# Substitutions in a nanobody modelled against a helix-turn-helix domain protein

Target, a helix-turn-helix domain protein: MLGGDRLKFLRIYHSLTQKHMAECLGCSTRWIKGIERCEVIPTEKMYHDWLDCCYGLLKPREEKKTSKKAKVKNNSVKQ

Starting nanobody, numbered sequentially along the chain: QVQLVESGGGLVQPGGSLRLSCAASGFTFSTASVGWYRQAPGKQRELVARFRYGESPRYADSVKGRFTISGDNAKNTVYLQMNSLKPEDTAVYYCNALGRPLSNPSVLEEYWGQGTQVTVSS

Folding the sequences together gives this model.
Amino acid sequence: MLGGDRLKFLRIYHSLTQKHMAECLGCSTRWIKGIERCEVIPTEKMYHDWLDCCYGLLKPREEKKTSKKAKVKNNSVKQ
Amino acid sequence: QVQLVESGGGLVQPGGSLRLSCAASGFTFSTASVGWYRQAPGKQRELVARFRYGESPRYADSVKGRFTISGDNAKNTVYLQMNSLKPEDTAVYYCNALGRPLSNPSVLEEYWGQGTQVTVSS
């Protein structure tokens, strides 16, 4: 069974911060903490993107050092 | 019971091509995340390609432009087409799936195949 403990392990194993993970997935660090504390059950898409982030296939769009709109990207999709 | 079975590995010269297959039973790839990992002796396992139905595939930088992941939902099979192979691609390749088994769809699980050896040698 997959759970937040495995996701946390993978993040730490790959030396990623919770902030990096949040930026990669387009969500808040509060949400990342809730997942890792097993307070919510991750969806298949969350697991998919989490693994891609950990292994470097998905990268934060904020790599250009712009922090503005990070929350907006989580809540909005280009139409 | 979920089972992933890889095939298509072998010995090939540099610049050659191989096509790996991963056939599944006990769940459907159309509702899963499916990927290929590889592990060379003495190295950490790395993810080389993944896709999820309805989304574009993603690739590791080291294989972009040379490897293509695809699926055939009718055969419940995922493929990895590997072109322009290099000695650095030598590894055991593992199929991986993240999905919900048909026997218990309330549970999200991760499954691995047995691995298939790819050797690129001059």

All structures and binding effects described here were computed, and experiments would be needed to confirm them.

## 1. E55S

The CDR2 substitution E55S was predicted to impair binding severely. Binder Glu55 had formed a salt bridge with target Lys45, despite lying near the like-charged Asp49. Serine is shorter and neutral, so losing that pairing was a likely cause, although the variant could not be placed reliably on the target.

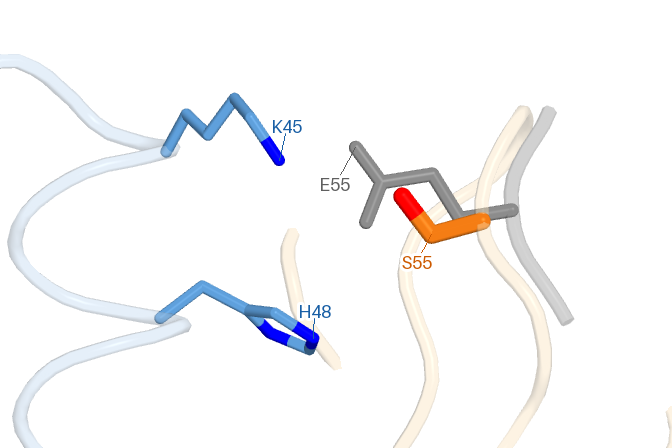
E55S laid onto the earlier design's pose near target Lys45 and His48, with the old side chain gray, the new one orange and target residues blue. Each close-up shows one of several predicted models, with close polar atoms joined by dashes; the text counts only contacts that most of the models share.

## 2. R50K

Computed binding went down with R50K in CDR2. Binder Arg50 had hydrogen-bonded to target His48, including its backbone, packed against His48 and Leu51, and formed a salt bridge with Asp52. The lysine design gave no dependable complex. Lysine keeps the charge but lacks the flat guanidinium group, which suggested that shape and hydrogen bonding also mattered.

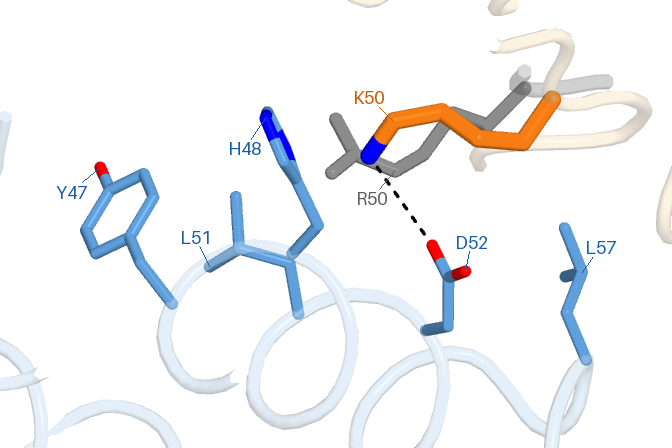
R50K with target Tyr47, His48, Leu51, Asp52 and Leu57.

## 3. L108I

L108I, in CDR3, made a far poorer predicted binder. Binder Leu108 had rested against target Glu44 and Tyr47, whereas the variant's binding mode was uncertain. Isoleucine is similarly hydrophobic but branches nearer the backbone, which may have spoiled the fit or altered the loop.

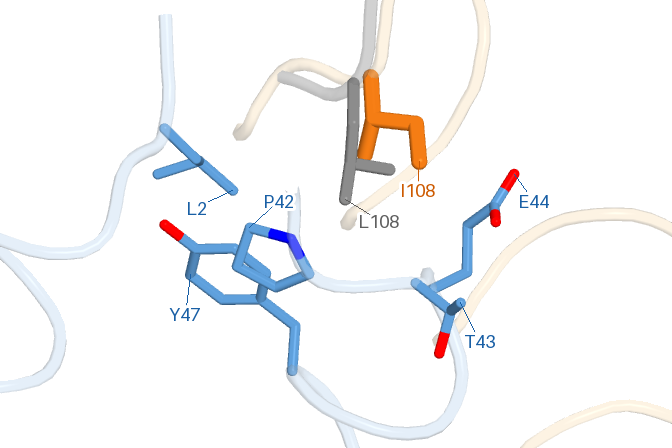
L108I laid onto the earlier design's pose, with target Leu2, Pro42, Thr43, Glu44 and Tyr47.

## 4. R58L

The CDR2 substitution R58L was expected to hurt binding greatly. Binder Arg58 had made salt bridges with target Asp49 and Asp52 while lying against Asp52, Leu57 and Leu58. No convincing arrangement emerged for the variant. Leucine might suit the nonpolar neighbours, but it offers nothing to the acidic ones.

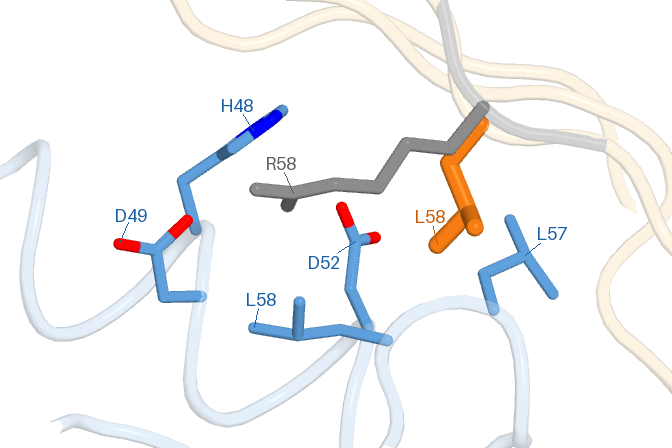
R58L laid onto the earlier design's pose, with target His48, Asp49, Asp52, Leu57 and Leu58.

## 5. E110F

With E110F in CDR3, computed binding fell sharply. Binder Glu110 had packed against target Leu2. A phenyl ring might seem a good partner for leucine, yet the variant found no well-defined position on the target. Added bulk or lost charge could have been responsible, but the contacts did not settle this.

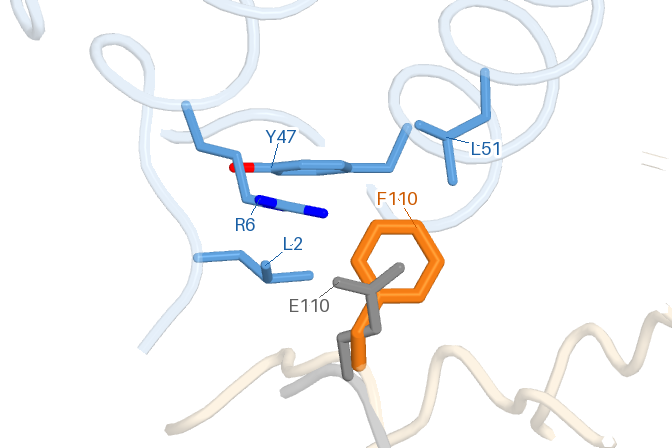
E110F laid onto the earlier design's pose, with target Leu2, Arg6, Tyr47 and Leu51.

## 6. E109G

E109G, in CDR3, was predicted to improve binding and became the working design. Binder Glu109 had only grazed target Met1 and Leu2, and glycine made no lasting contact.

Elsewhere, binder Glu46 gained packing against target Tyr55, binder Leu47 met target Asp52, and binder Arg52 formed a salt bridge with target Glu44. Binder Arg50 lost a hydrogen bond to target His48 and its packing on Leu51, while binder Arg52 stopped packing on target Lys45. The benefit was probably indirect, perhaps because a more flexible, less acidic loop let the nanobody settle differently.

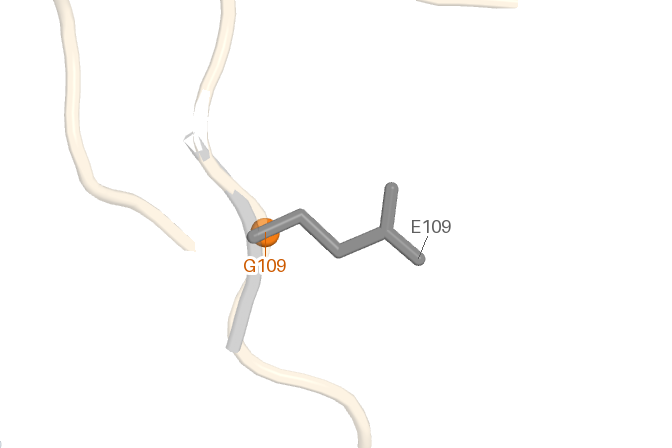
E109G with the old binder laid onto the new pose and no target residue close enough to be drawn.

## 7. L98I

Adding L98I in CDR3 gave a better predicted binder, which was carried forward as the working design with Gly109 retained. In the preceding design, binder Leu98 had touched target Met1, Glu44 and His48. Isoleucine instead packed against Tyr47 and Leu51, a more hydrophobic patch that plausibly suited an aliphatic side chain. The gain came even though binder Gln44 lost its packing on target Tyr13 and binder Glu110 lost a hydrogen bond to the target Met1 backbone.

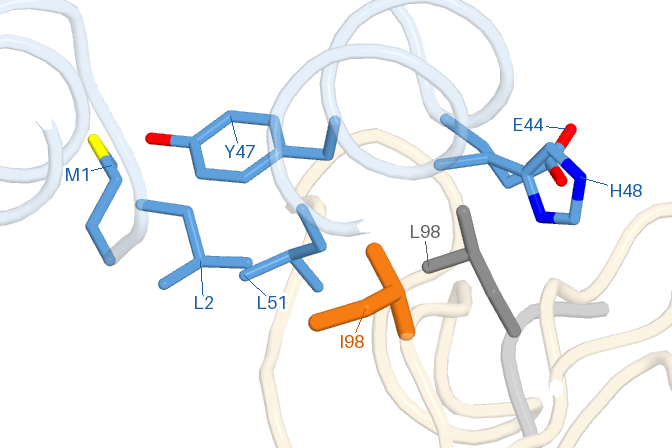
L98I with target Met1, Leu2, Glu44, Tyr47, His48 and Leu51.

## 8. A32H

The CDR1 substitution A32H was expected to hurt binding. Binder Ala32 had brushed target Glu44, and histidine made no persistent contact. Binder Gln44 regained packing on target Tyr13, but neighbouring the substitution, binder Ser33 lost its hydrogen bond to target His48. The ring thus appeared to add bulk without finding a partner.

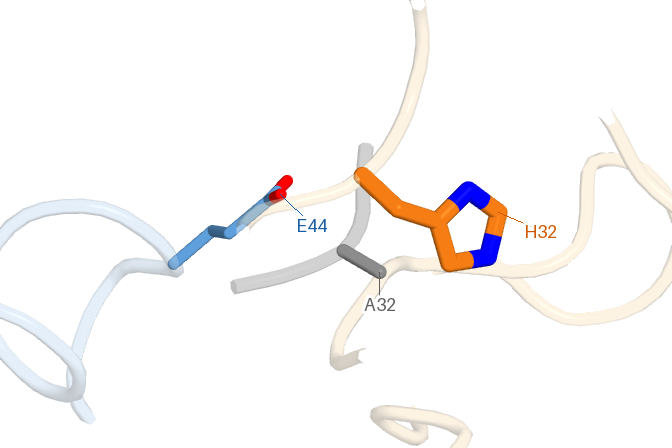
A32H with target Glu44.

## 9. E55S

E55S, now made in the working design containing Gly109 and Ile98, again sent computed binding steeply down. Binder Glu55 had still been paired with target Lys45, and the serine variant again lacked a trustworthy placement. The CDR3 changes had apparently not relieved the need for this glutamate.

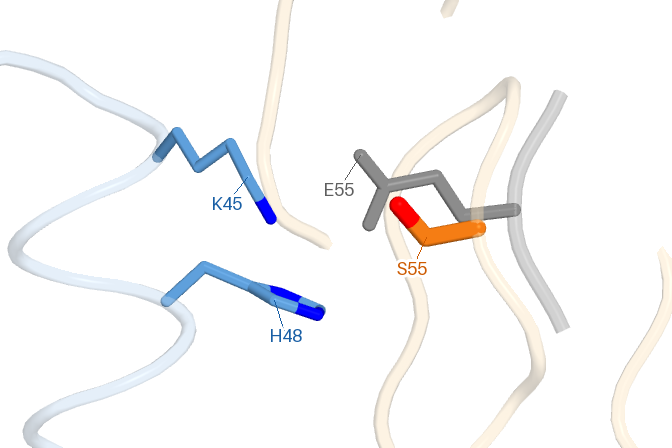
E55S laid onto the earlier design's pose, with target Lys45 and His48.

## 10. R52Q

R52Q in CDR2 was predicted to impair binding. Binder Arg52 had lain against target Glu44, Lys45 and His48, forming a salt bridge with Glu44 despite the nearby positive charge of Lys45. Glutamine made only a hydrogen bond to His48.

Binder Ile98 gained packing on target His48 and binder Glu110 recovered its bond to the target Met1 backbone, while binder Ser33 lost its bond to His48. Arginine's charge pairing and broad packing seemed to be worth more than relief from repulsion.

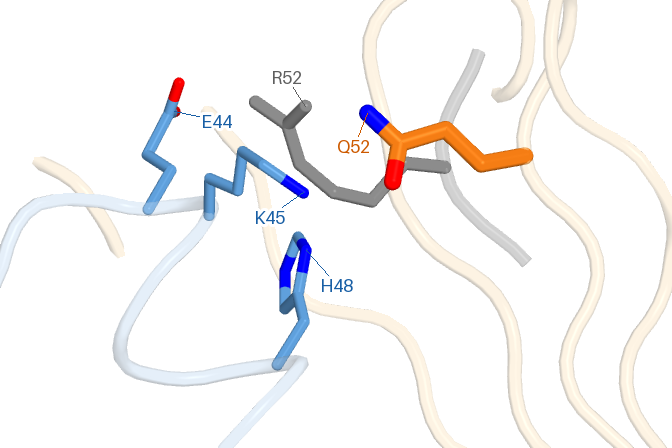
R52Q with target Glu44, Lys45 and His48.

## 11. R58H

A much poorer predicted binder resulted from R58H in CDR2. Binder Arg58 had continued to bridge target Asp49 and Asp52 and to pack against Asp52, Leu57 and Leu58. The variant's orientation remained unresolved. Histidine is shorter and mostly uncharged at neutral pH, so it probably could not span this site.

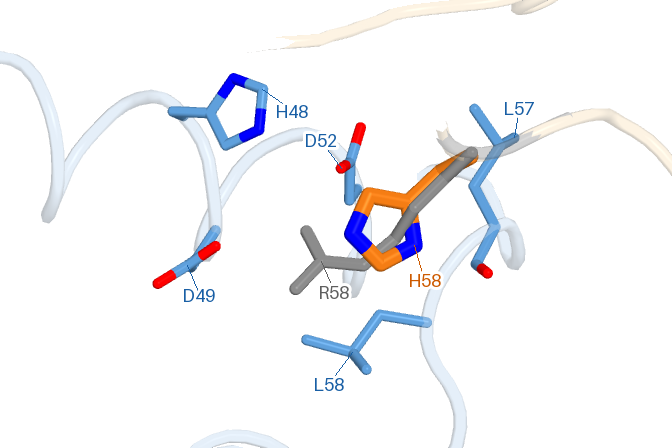
R58H laid onto the earlier design's pose, with target His48, Asp49, Asp52, Leu57 and Leu58.

## 12. A32N

Computed binding declined with A32N in CDR1. Like the binder's original alanine, asparagine only skimmed target Glu44, and binder Gln44 picked up packing on target Tyr13. The amide found no hydrogen-bond partner on the target, but no lost contact explained the decline.

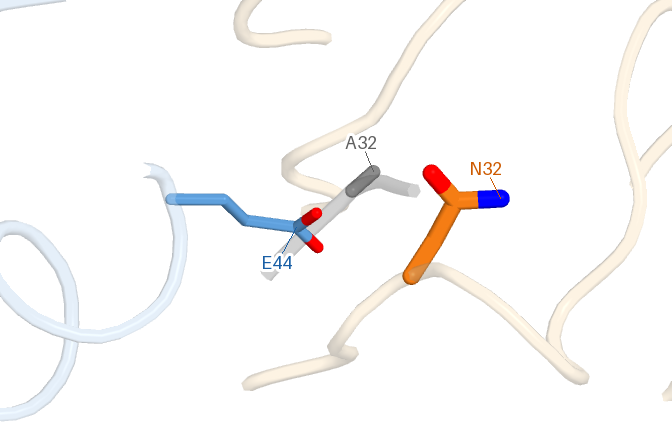
A32N with target Glu44.

## 13. A32R

A32R, at the same CDR1 position, was expected to hurt binding. Arginine could in principle pair with target Glu44, but its contact was as marginal as alanine's. Binder Gln44 again packed on target Tyr13. Since histidine, asparagine and arginine all fared worse than alanine, a small side chain may suit this loop position, though the contacts did not show why.

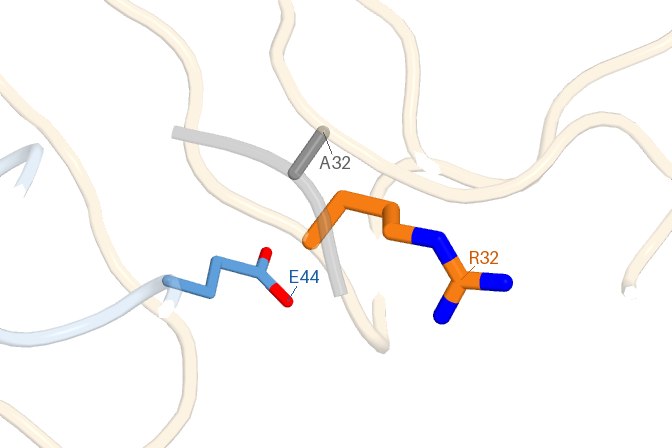
A32R with target Glu44.

## 14. S56Y

The CDR2 substitution S56Y lowered computed binding. Neither serine nor tyrosine at this binder position engaged the target consistently, and binder Ser33 lost its hydrogen bond to target His48. Any effect of the larger ring was presumably indirect.

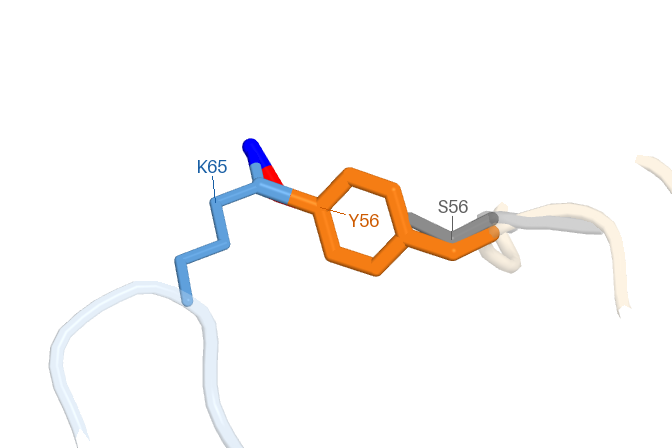
S56Y with the old binder laid onto the new pose and target Lys65 drawn.

## 15. E55D

E55D in CDR2 yielded a poorer predicted binder. The salt bridge from binder Glu55 to target Lys45 disappeared, and aspartate held no stable contact, although binder Gln44 gained packing on target Tyr13. Aspartate keeps the charge but is one methylene shorter. Together with the larger losses for serine, this suggested that both charge and reach mattered.

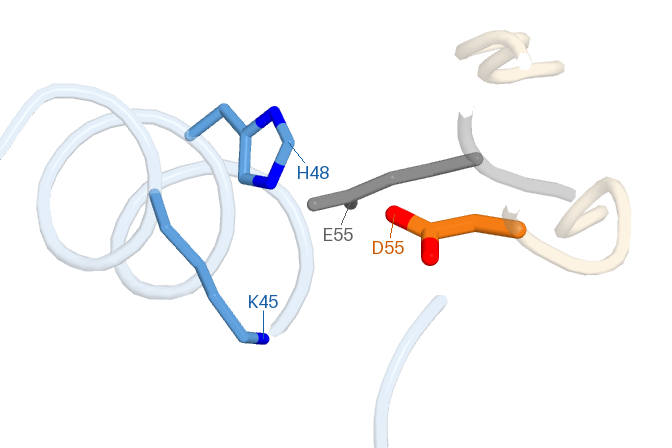
E55D with target Lys45 and His48.

## 16. V107T

V107T, in CDR3, was predicted to impair binding. Binder Val107 had no sustained target contact in the working design, nor did the similarly shaped but polar threonine. Binder Gln44 gained packing on target Tyr13, while the hydrogen bond from binder Ser33 to target His48 and the salt bridge from binder Arg52 to target Glu44 were lost. A change in the loop may have shifted the wider interface.

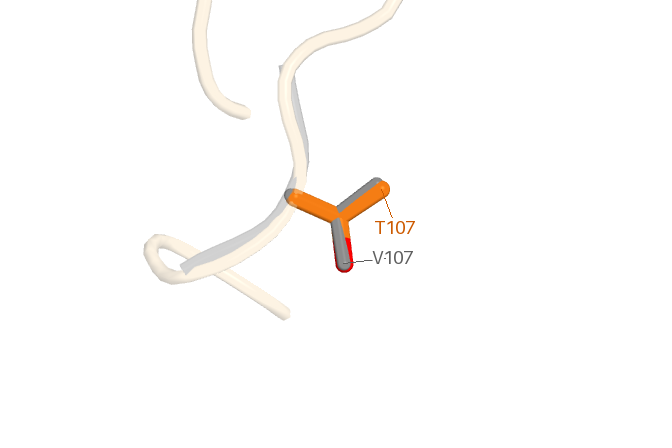
V107T with the old binder laid onto the new pose and no target residue close enough to be drawn.

## 17. R58K

Computed binding dropped heavily with R58K in CDR2. Binder Arg58 had engaged target Asp49, Asp52, Leu57 and Leu58, whereas no reliable complex was obtained with lysine. Positive charge alone was apparently insufficient. The large predicted losses with leucine, histidine and lysine all pointed to arginine's length and broad guanidinium group, which can serve neighbouring carboxylates at once.

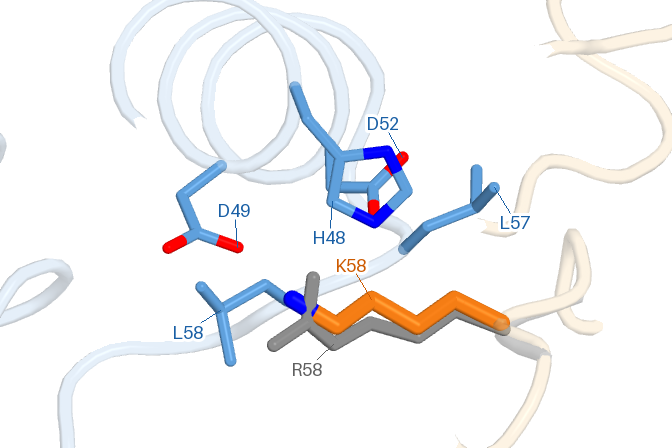
R58K laid onto the earlier design's pose, with target His48, Asp49, Asp52, Leu57 and Leu58.

## The final design and what the target favors

The best design overall combined E109G and L98I. It was a far better predicted binder than the starting nanobody, and its interface was modelled with moderate confidence.

Final sequence: QVQLVESGGGLVQPGGSLRLSCAASGFTFSTASVGWYRQAPGKQRELVARFRYGESPRYADSVKGRFTISGDNAKNTVYLQMNSLKPEDTAVYYCNAIGRPLSNPSVLGEYWGQGTQVTVSS

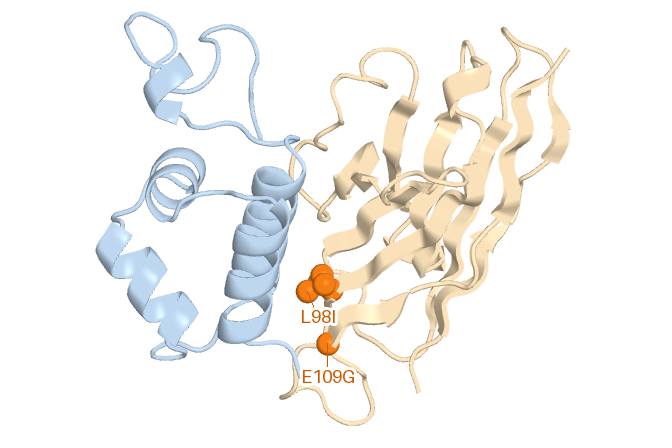
The whole final complex, with the target pale blue, the binder pale orange and the side chains that differ from the start shown as orange spheres.

The predictions favored long, charged CDR2 side chains facing the target helix around Glu44 to Asp52. Binder Arg58 paired with target Asp49 and Asp52, binder Glu55 with target Lys45, and binder Arg52 with target Glu44. Binder Arg50, which finally packed against target His48, Leu51 and Asp52, was preferred to lysine.

Nonpolar contacts appeared to depend on shape. Isoleucine was favored at binder position 98, against target Tyr47 and Leu51, but leucine at 108, which finally lay against target Thr43 and Glu44. Glutamate was preferred to phenylalanine at binder position 110, beside target Leu2. Other contacts were present but never tested by substitution: binder Ser33 hydrogen-bonded to target Glu44 and His48, framework Tyr37 and Leu47 covered target Tyr55, and framework Asp61 paired with target Lys59.

At binder positions with little direct contact, the predictions favored Gly109, Ala32, Ser56 and Val107. They weighed against enlarging positions 32 and 56, making 107 polar, and shortening or neutralizing the charged CDR2 residues, where even replacements of the same charge lowered computed binding.